# Antibody Fv variants against SdhE

The target is FAD assembly factor SdhE from a Gammaproteobacteria bacterium: MEEDERKARWRSRRGLLELDLILVPFVENCFAGLPERLRRDYLDLLTADDVDAYAWLTSSESAPGRYKRIVDVIKQSVGGDFEKA

The starting Fv, with each chain numbered sequentially: VH: QVQLVESGGGVVRPGRSLRLSCAASGFTYDTYYDNWVRQAPGKGLEWVAYINSKRGSKFYRDSVKGRFTISRDDSKNTLYLQMNSLRTEDTAVYYCARIEYYYDSSSGTFVYSDVWGLGTTVTVSS VL: DIVMTQSPLSLSVTPGEPASISCRSSQSSFNWLADLLLDWYLQKPGHSPQLLIYLLSNRASGVPDRFSGSGSGTEYTLKISRVEAEDVGVYYCMQHQLFPLTFGQGTKLEIK

Co-folded model of the target and the binder:
Amino acid sequence: MEEDERKARWRSRRGLLELDLILVPFVENCFAGLPERLRRDYLDLLTADDVDAYAWLTSSESAPGRYKRIVDVIKQSVGGDFEKA
Amino acid sequence: QVQLVESGGGVVRPGRSLRLSCAASGFTYDTYYDNWVRQAPGKGLEWVAYINSKRGSKFYRDSVKGRFTISRDDSKNTLYLQMNSLRTEDTAVYYCARIEYYYDSSSGTFVYSDVWGLGTTVTVSS
Amino acid sequence: DIVMTQSPLSLSVTPGEPASISCRSSQSSFNWLADLLLDWYLQKPGHSPQLLIYLLSNRASGVPDRFSGSGSGTEYTLKISRVEAEDVGVYYCMQHQLFPLTFGQGTKLEIK
Repeated sequence: MEEDERKARWRSRRGLLELDLILVPFVENCFAGLPERLRRDYLDLLTADDVDAYAWLTSSESAPGRYKRIVDVIKQSVGGDFEKA
Repeated sequence: QVQLVESGGGVVRPGRSLRLSCAASGFTYDTYYDNWVRQAPGKGLEWVAYINSKRGSKFYRDSVKGRFTISRDDSKNTLYLQMNSLRTEDTAVYYCARIEYYYDSSSGTFVYSDVWGLGTTVTVSS
Repeated sequence: DIVMTQSPLSLSVTPGEPASISCRSSQSSFNWLADLLLDWYLQKPGHSPQLLIYLLSNRASGVPDRFSGSGSGTEYTLKISRVEAEDVGVYYCMQHQLFPLTFGQGTKLEIK
């Protein structure tokens, strides 16, 4: 198992249930298949505050530019992406 | 046996403080979140505050924000609610509740369990 | 805040008959998560609340299969296929999609 994958699995468990409901399935099912740039972006996202990350991932606030791509990828892969084509 | 036991309730005048304690025992999981939930006499349930087990993130209902502080002492396995500037509207039975959860990768789902204390009564009256 | 509105607020049921409790949320934009992160609790007379259904439709451990949850959008339902005497109490829906966490007003279930 790759070092980045091990880090991602460990850091994705935040202990905030609502955020874990998003990040844990994503890291288990999708992370290893991401291009390296997006894997780095994901690890960077995991350094963000839990309240902020949750707000971005639930679309209650817009994600900052540096996180926008990875947030969109997570939303498309885990949640209902029914607002997009 | 998993158990939560609240203490620290009482009768106080408005403007005073109380600290509620919730002693946890018998738990084996390290991923959980703790809540204080209150119930005014003859009324429904009202969420008060939340703290998670790992990162210690805290959330409060607006009516208690700035007056109440949720905290944990991991060495004592005890949850606290420091209640300052108490108001008559804070009169209620206060429950602590813990949700333990884990992700079952084989089913692709989360599994929950809950534990509640019996509650401790806070009465704020003139 | 997401307001959860339950109906009916009181329900009287003959033993063995079905019961249904509705919960409506004030927000309709639960886009990419399961429509609402919604749980159901039962508070039996003289007892603390206990979890019945979590994340819309999953039964908590030890909860009989006569309890089921469903819903989408802003409408959510708890069903009891055959009510028993032990089912008496107050039922609450609770959402944890957004803070603050909010409960419905409660539905009191009684036996006729």

Every gain, loss and tie below is a computed estimate, as is every structure, and none has been measured.

## Round 1: heavy p.Phe110Leu

Once heavy p.Phe110Leu is introduced, the Fv becomes a weaker binder in the prediction. In CDR-H3, Phe110 lies against a target helix at Asp20, Leu21, Val24 and Pro25. Leucine is still hydrophobic but probably cannot cover that surface as a flat ring does, although the variant gives no reliable pose to check. The start remains the running best.

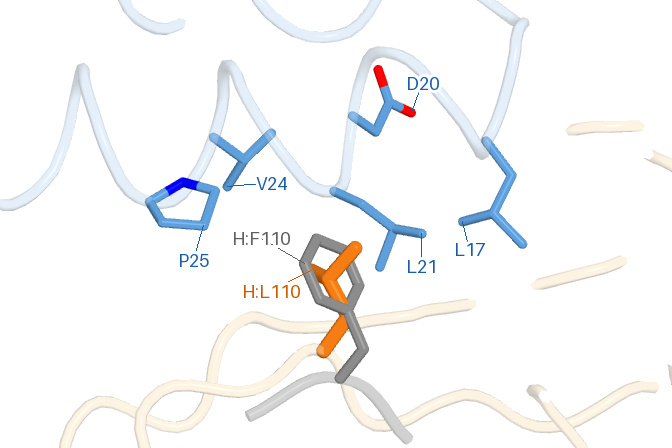
Heavy p.Phe110Leu, with the old side chain gray, the new one orange, and target Leu17, Asp20, Leu21, Val24 and Pro25 blue. Here and below, any dashes link polar atoms that lie close in one sampled model; the text goes by what most predictions agree on, which may be fewer bonds.

## Round 2: heavy p.Lys54Tyr and p.Phe59Met

The predicted consequence of heavy p.Lys54Tyr with p.Phe59Met is weakened binding. Both sit in CDR-H2, where Lys54 touches target Gly15, close to the like charge of Arg13, and Phe59 rests on target Val51. The new pose is uncertain and the swaps come together, so neither can take the blame alone. Both are dropped.

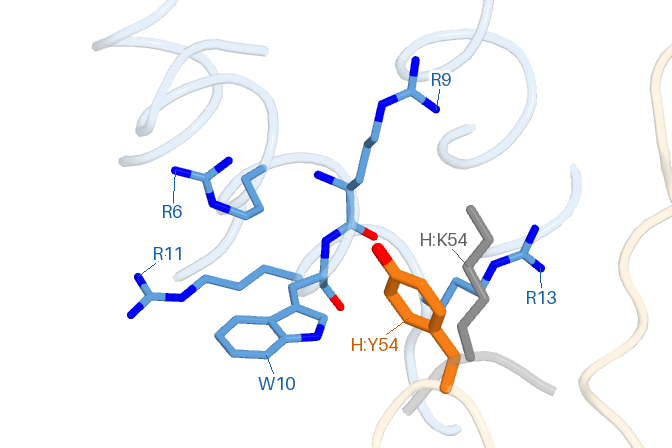
Heavy p.Lys54Tyr near target Trp10, Arg11 and Arg13, with the old binder laid onto the new pose.

## Round 3: heavy p.Phe110Asp

Taken on its own, heavy p.Phe110Asp appears to disfavor binding in the model. A short, charged side chain replaces the ring covering target Leu21, Val24 and Pro25. Its placement is unresolved, but in the old pose it would face greasy residues and the negative charge of target Asp20. Phe110 stays.

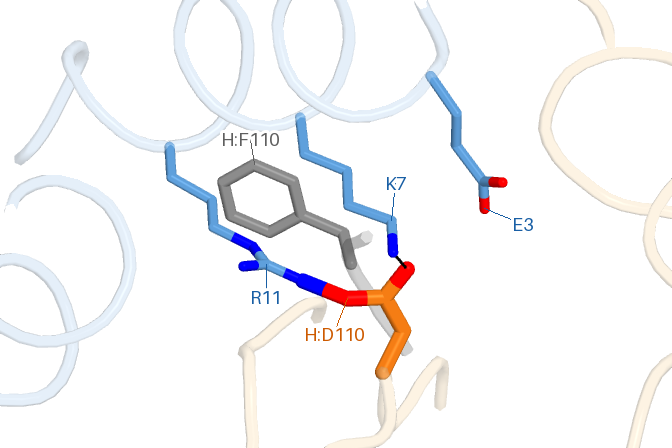
Heavy p.Phe110Asp with target Glu3, Lys7 and Arg11, the old binder overlaid on the new pose.

## Round 4: light p.His96Tyr

Introduce light p.His96Tyr and what you get is a decline in predicted binding. His96, in CDR-L3, hydrogen-bonds to target Glu18. Tyrosine can also donate a hydrogen bond, but its hydroxyl reaches farther and may overshoot. Without a trustworthy pose, that is only an inference. His96 is retained.

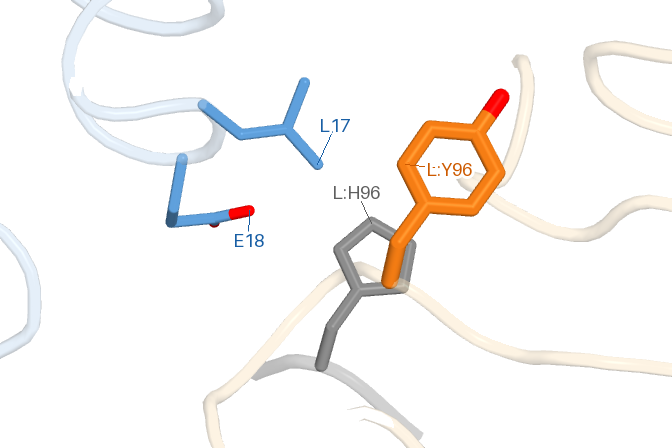
Light p.His96Tyr beside target Leu17 and Glu18.

## Round 5: heavy p.Phe59Tyr

If heavy p.Phe59Tyr is introduced, the computed verdict for binding is essentially no change. Either ring leans on target Val51, so the added hydroxyl seems to have little to do. The running best keeps Phe59.

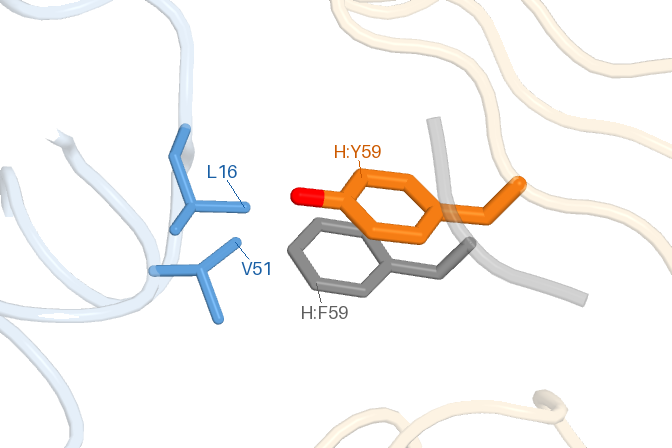
Heavy p.Phe59Tyr beside target Leu16 and Val51.

## Round 6: light p.Leu55Tyr

If I had to sum up the prediction for light p.Leu55Tyr in a word, it'd be worse. Leu55, in CDR-L2, makes a hydrophobic contact with target Leu21. A longer ring with a polar tip may fit poorly there, though the variant cannot be placed with confidence. Leu55 stays.

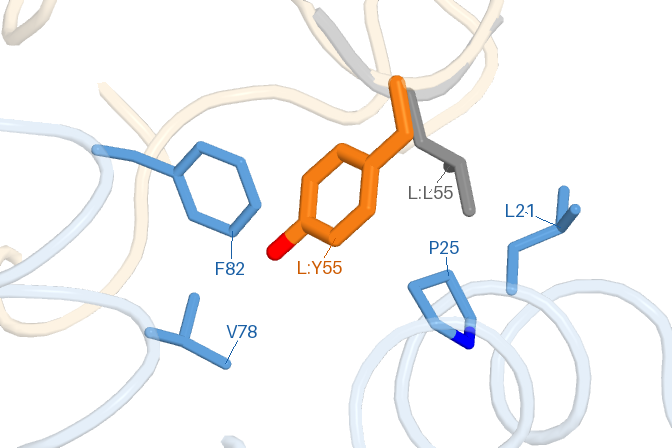
Light p.Leu55Tyr with target Leu21, Pro25, Val78 and Phe82, the old binder overlaid on the new pose.

## Round 7: heavy p.Tyr101Arg

Once heavy p.Tyr101Arg is introduced, the Fv is expected to bind more weakly. Tyr101, in CDR-H3, lies against target Leu17 and Asp20 and hydrogen-bonds to the latter. Arginine looks like a natural partner for aspartate, but no dependable pose supports a salt bridge. Losing the ring's packing is a plausible cost, and the swap is dropped.

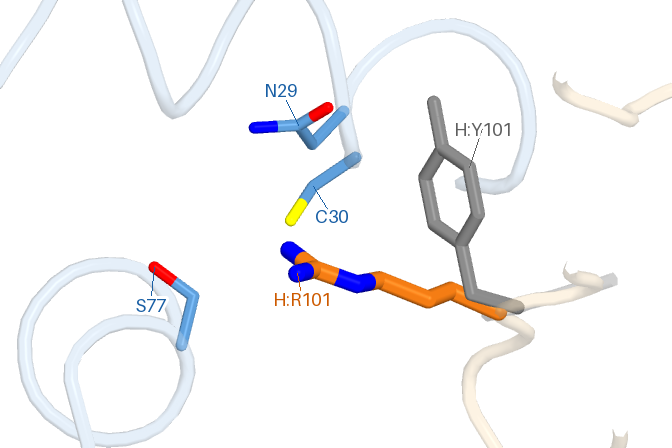
Heavy p.Tyr101Arg with target Asn29, Cys30 and Ser77, the old binder overlaid on the new pose.

## Round 8: heavy p.Tyr101Phe

Taken on its own, heavy p.Tyr101Phe appears binding-neutral in the model. Phenylalanine keeps the ring but has no hydroxyl to offer target Asp20. Set beside the arginine result, this suggests the ring matters more than the hydroxyl, although this pose is also uncertain. Tyr101 remains.

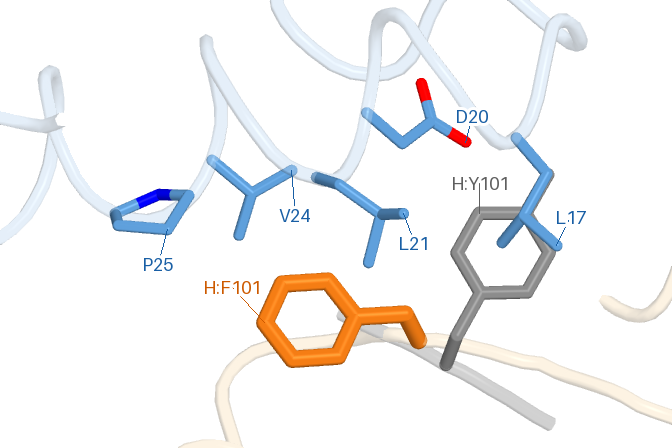
Heavy p.Tyr101Phe with target Leu17, Asp20 and Leu21, the old binder overlaid on the new pose.

## Round 9: heavy p.Thr31Gly

Introduce heavy p.Thr31Gly and you get no real shift in predicted binding. Thr31, in CDR-H1, hydrogen-bonds to target Arg13, and glycine removes its side chain altogether. The new geometry is unclear, but that side chain seems dispensable. The start is still the running best.

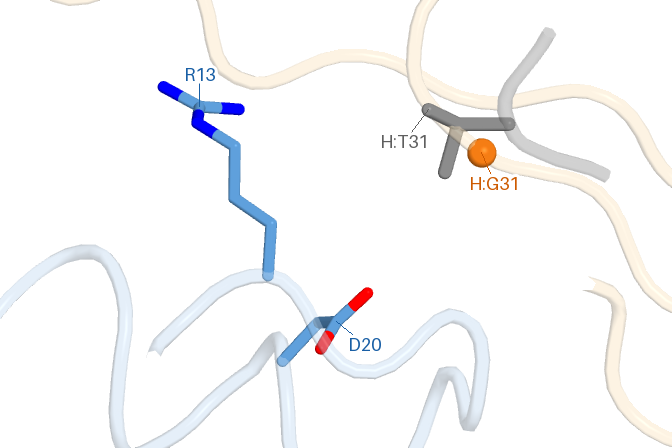
Heavy p.Thr31Gly near target Arg13 and Asp20.

## Round 10: heavy p.Lys54Ile and p.Ser57Arg

If heavy p.Lys54Ile and p.Ser57Arg are introduced, the computed verdict for binding is improvement. Where Lys54 holds a positive charge near target Arg13, neutral Ile54 nestles against Arg13, Arg14 and Gly15. Also in CDR-H2, Arg57 trades serine's hydrogen bond to target Asp50 for a salt bridge with Asp49 and packing against Val51.

Both swaps make electrostatic sense, removing positive charge from beside a basic loop and adding it beside an acidic patch. This round cannot divide the credit, and both enter the running best.

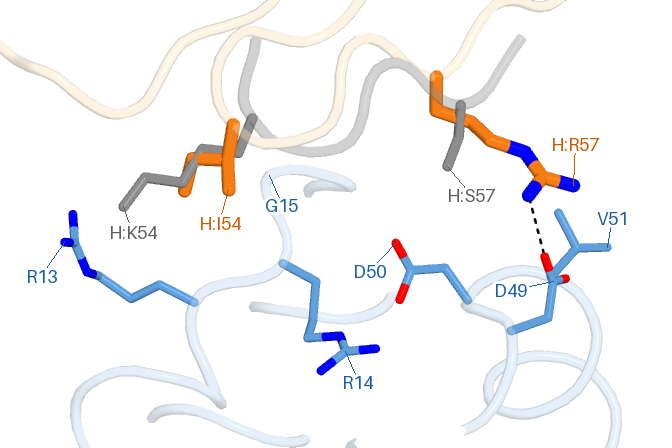
Heavy p.Lys54Ile and p.Ser57Arg with target Arg13, Arg14, Gly15, Asp49, Asp50 and Val51.

## Round 11: heavy p.Tyr33Val

In a word, the prediction for heavy p.Tyr33Val is neutral. Tyr33, in CDR-H1, rests on target Leu17, whereas valine only grazes Gly15 and Leu17. Meanwhile, heavy Tyr50 gains hydrogen bonds to target Glu18 and the Leu17 backbone, and heavy Phe59 picks up target Leu16. These gains may offset the lost packing. The swap is not carried forward.

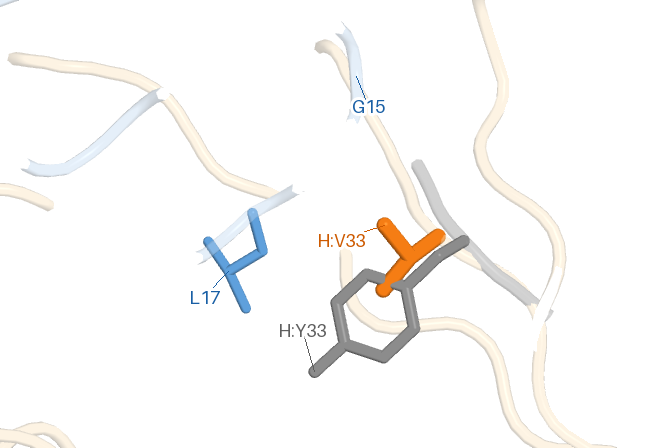
Heavy p.Tyr33Val beside target Gly15 and Leu17.

## Round 12: light p.Phe30Glu

Once light p.Phe30Glu is introduced, the Fv becomes a far tighter binder in the prediction. Phe30, in CDR-L1, sits against target Thr58, while glutamate only brushes Thr58 and Ser59, so its own contacts do not explain the gain.

Its neighbors do more: light Asn31 gains a hydrogen bond to target Tyr54, light Trp32 meets target Thr58, and light Leu33 reaches target Phe82. My inference is that replacing the bulky ring lets the loop settle differently. Glu30 joins the running best.

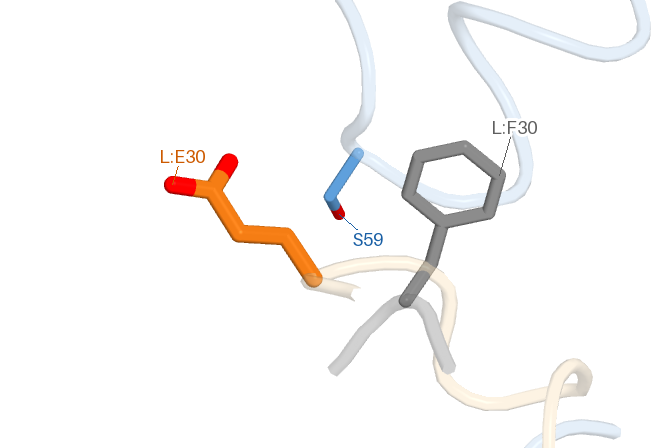
Light p.Phe30Glu near target Ser59, with the old binder laid onto the new pose.

## Round 13: heavy p.Tyr112Leu

The predicted consequence of heavy p.Tyr112Leu is strengthened binding. This CDR-H3 position touches target Leu17 before and after, while light Leu33 loses its contact with target Phe82. A compact aliphatic side chain may fit Leu17 more comfortably, but the contacts alone do not account for the improvement. Leu112 is carried forward.

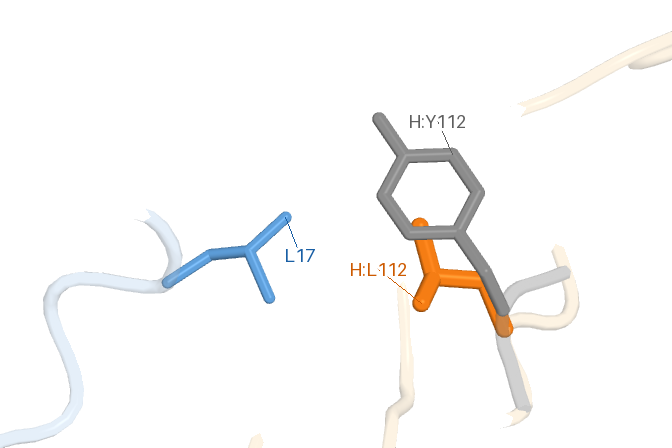
Heavy p.Tyr112Leu beside target Leu17.

## Round 14: heavy p.Tyr33Glu

Taken on its own, heavy p.Tyr33Glu appears to strongly disfavor binding in the model. Glu33 forms a salt bridge with target Arg13 but gives up the packing against Leu17. CDR-H2 changes too: heavy Arg55 and Arg57 gain hydrogen bonds to the target backbone, while heavy Asn52, Ile54 and Arg55 lose packing against target Gly15, Arg14 and Asp50, respectively.

Since valine is tolerated in an earlier background, the trouble is probably the charge and the rearrangement more than the missing ring. Tyr33 stays.

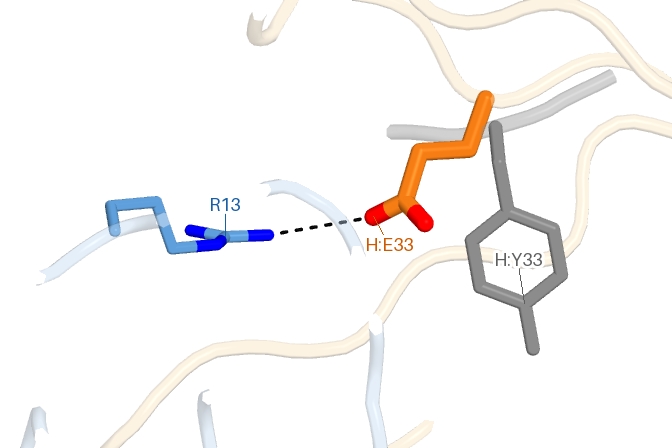
Heavy p.Tyr33Glu near target Arg13, with the old binder laid onto the new pose.

## Round 15: heavy p.Ile54Lys

Introduce heavy p.Ile54Lys and what you get is a decline in computed binding. Lysine hydrogen-bonds to the target Trp10 backbone and still touches Arg13, but lacks isoleucine's contacts with Arg14 and Gly15. Because heavy Arg57 remains, this reversal shows that Ile54 contributes in its own right, probably by fitting the basic loop without adding positive charge. Ile54 is retained.

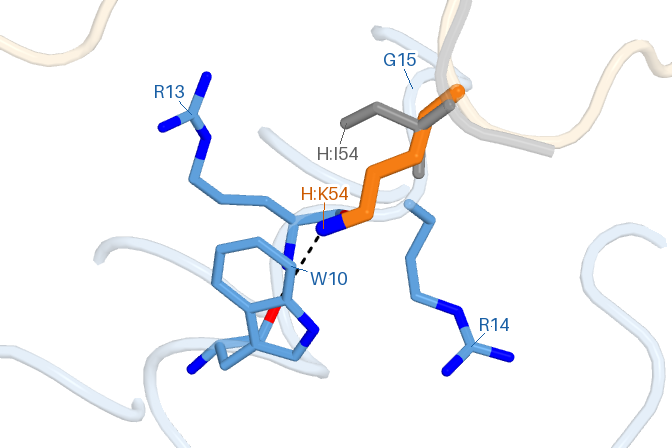
Heavy p.Ile54Lys with target Trp10, Arg13, Arg14 and Gly15.

## Round 16: heavy p.Phe110Val

If heavy p.Phe110Val is introduced, the predicted verdict for binding is severe impairment. Valine holds on to target Leu21 but no longer reaches Asp20, Val24 or Pro25. Together with the leucine and aspartate results, this suggests the helix calls for a broad ring and that hydrophobicity alone is insufficient. Phe110 stays.

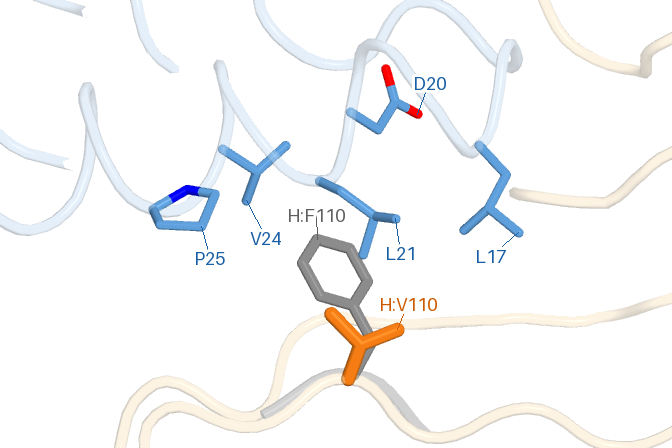
Heavy p.Phe110Val with target Leu17, Asp20, Leu21, Val24 and Pro25.

## Round 17: light p.Trp32Tyr and p.His96Lys

If I had to sum up the prediction for light p.Trp32Tyr with p.His96Lys, it'd be far worse. Trp32, in CDR-L1, rests on target Val78, whereas tyrosine lies against Asp81 and Phe82. Light Lys96 loses histidine's hydrogen bond and packing with target Glu18 and merely skims Leu17.

Heavy Arg57 and Phe59 also lose target Val51. New packing by heavy Tyr50 and light Leu33 and Leu37 evidently does not compensate. Neither swap is tested alone, so the blame cannot be divided, and both are dropped.

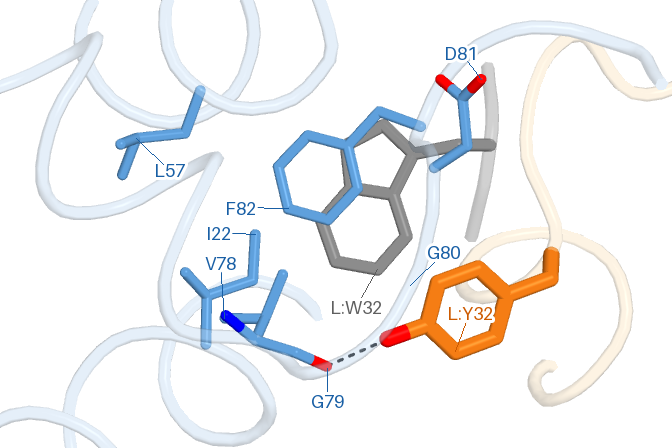
Light p.Trp32Tyr with target Ile22, Val78, Asp81 and Phe82.

## What the predictions favor against SdhE

The best design overall carries heavy p.Lys54Ile, p.Ser57Arg and p.Tyr112Leu plus light p.Phe30Glu. It is predicted to bind far better than the start, with a confidently modelled interface.

Its sequence: VH: QVQLVESGGGVVRPGRSLRLSCAASGFTYDTYYDNWVRQAPGKGLEWVAYINSIRGRKFYRDSVKGRFTISRDDSKNTLYLQMNSLRTEDTAVYYCARIEYYYDSSSGTFVLSDVWGLGTTVTVSS VL: DIVMTQSPLSLSVTPGEPASISCRSSQSSENWLADLLLDWYLQKPGHSPQLLIYLLSNRASGVPDRFSGSGSGTEYTLKISRVEAEDVGVYYCMQHQLFPLTFGQGTKLEIK

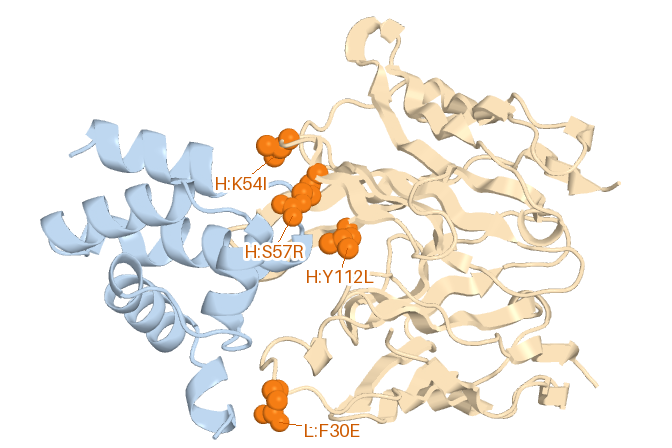
The whole final complex, with the target pale blue, the binder pale orange and the side chains that differ from the start as orange spheres.

Along the target helix from Leu17 to Pro25, the predictions favor broad hydrophobic coverage. That means phenylalanine at heavy 110, an aromatic ring at heavy 101, and leucine over tyrosine at heavy 112 and light 55. Heavy 33 tolerates tyrosine or valine beside target Leu17, while histidine at light 96 is the favored partner for target Glu18.

At the target's loops, they favor an uncharged aliphatic residue at heavy 54, facing Arg13 to Gly15, and accept either phenylalanine or tyrosine at heavy 59, facing Val51. Heavy Arg55 and Arg57 pair with target Asp50 and Asp49, though neither contribution is isolated. In CDR-L1, glutamate is much preferred to phenylalanine at light 30, apparently through its effect on the neighbors.

The predictions argue against shrinking heavy Phe110, placing a positive charge at heavy 54 or 101, and putting glutamate at heavy 33, where even a new salt bridge comes with a large predicted loss.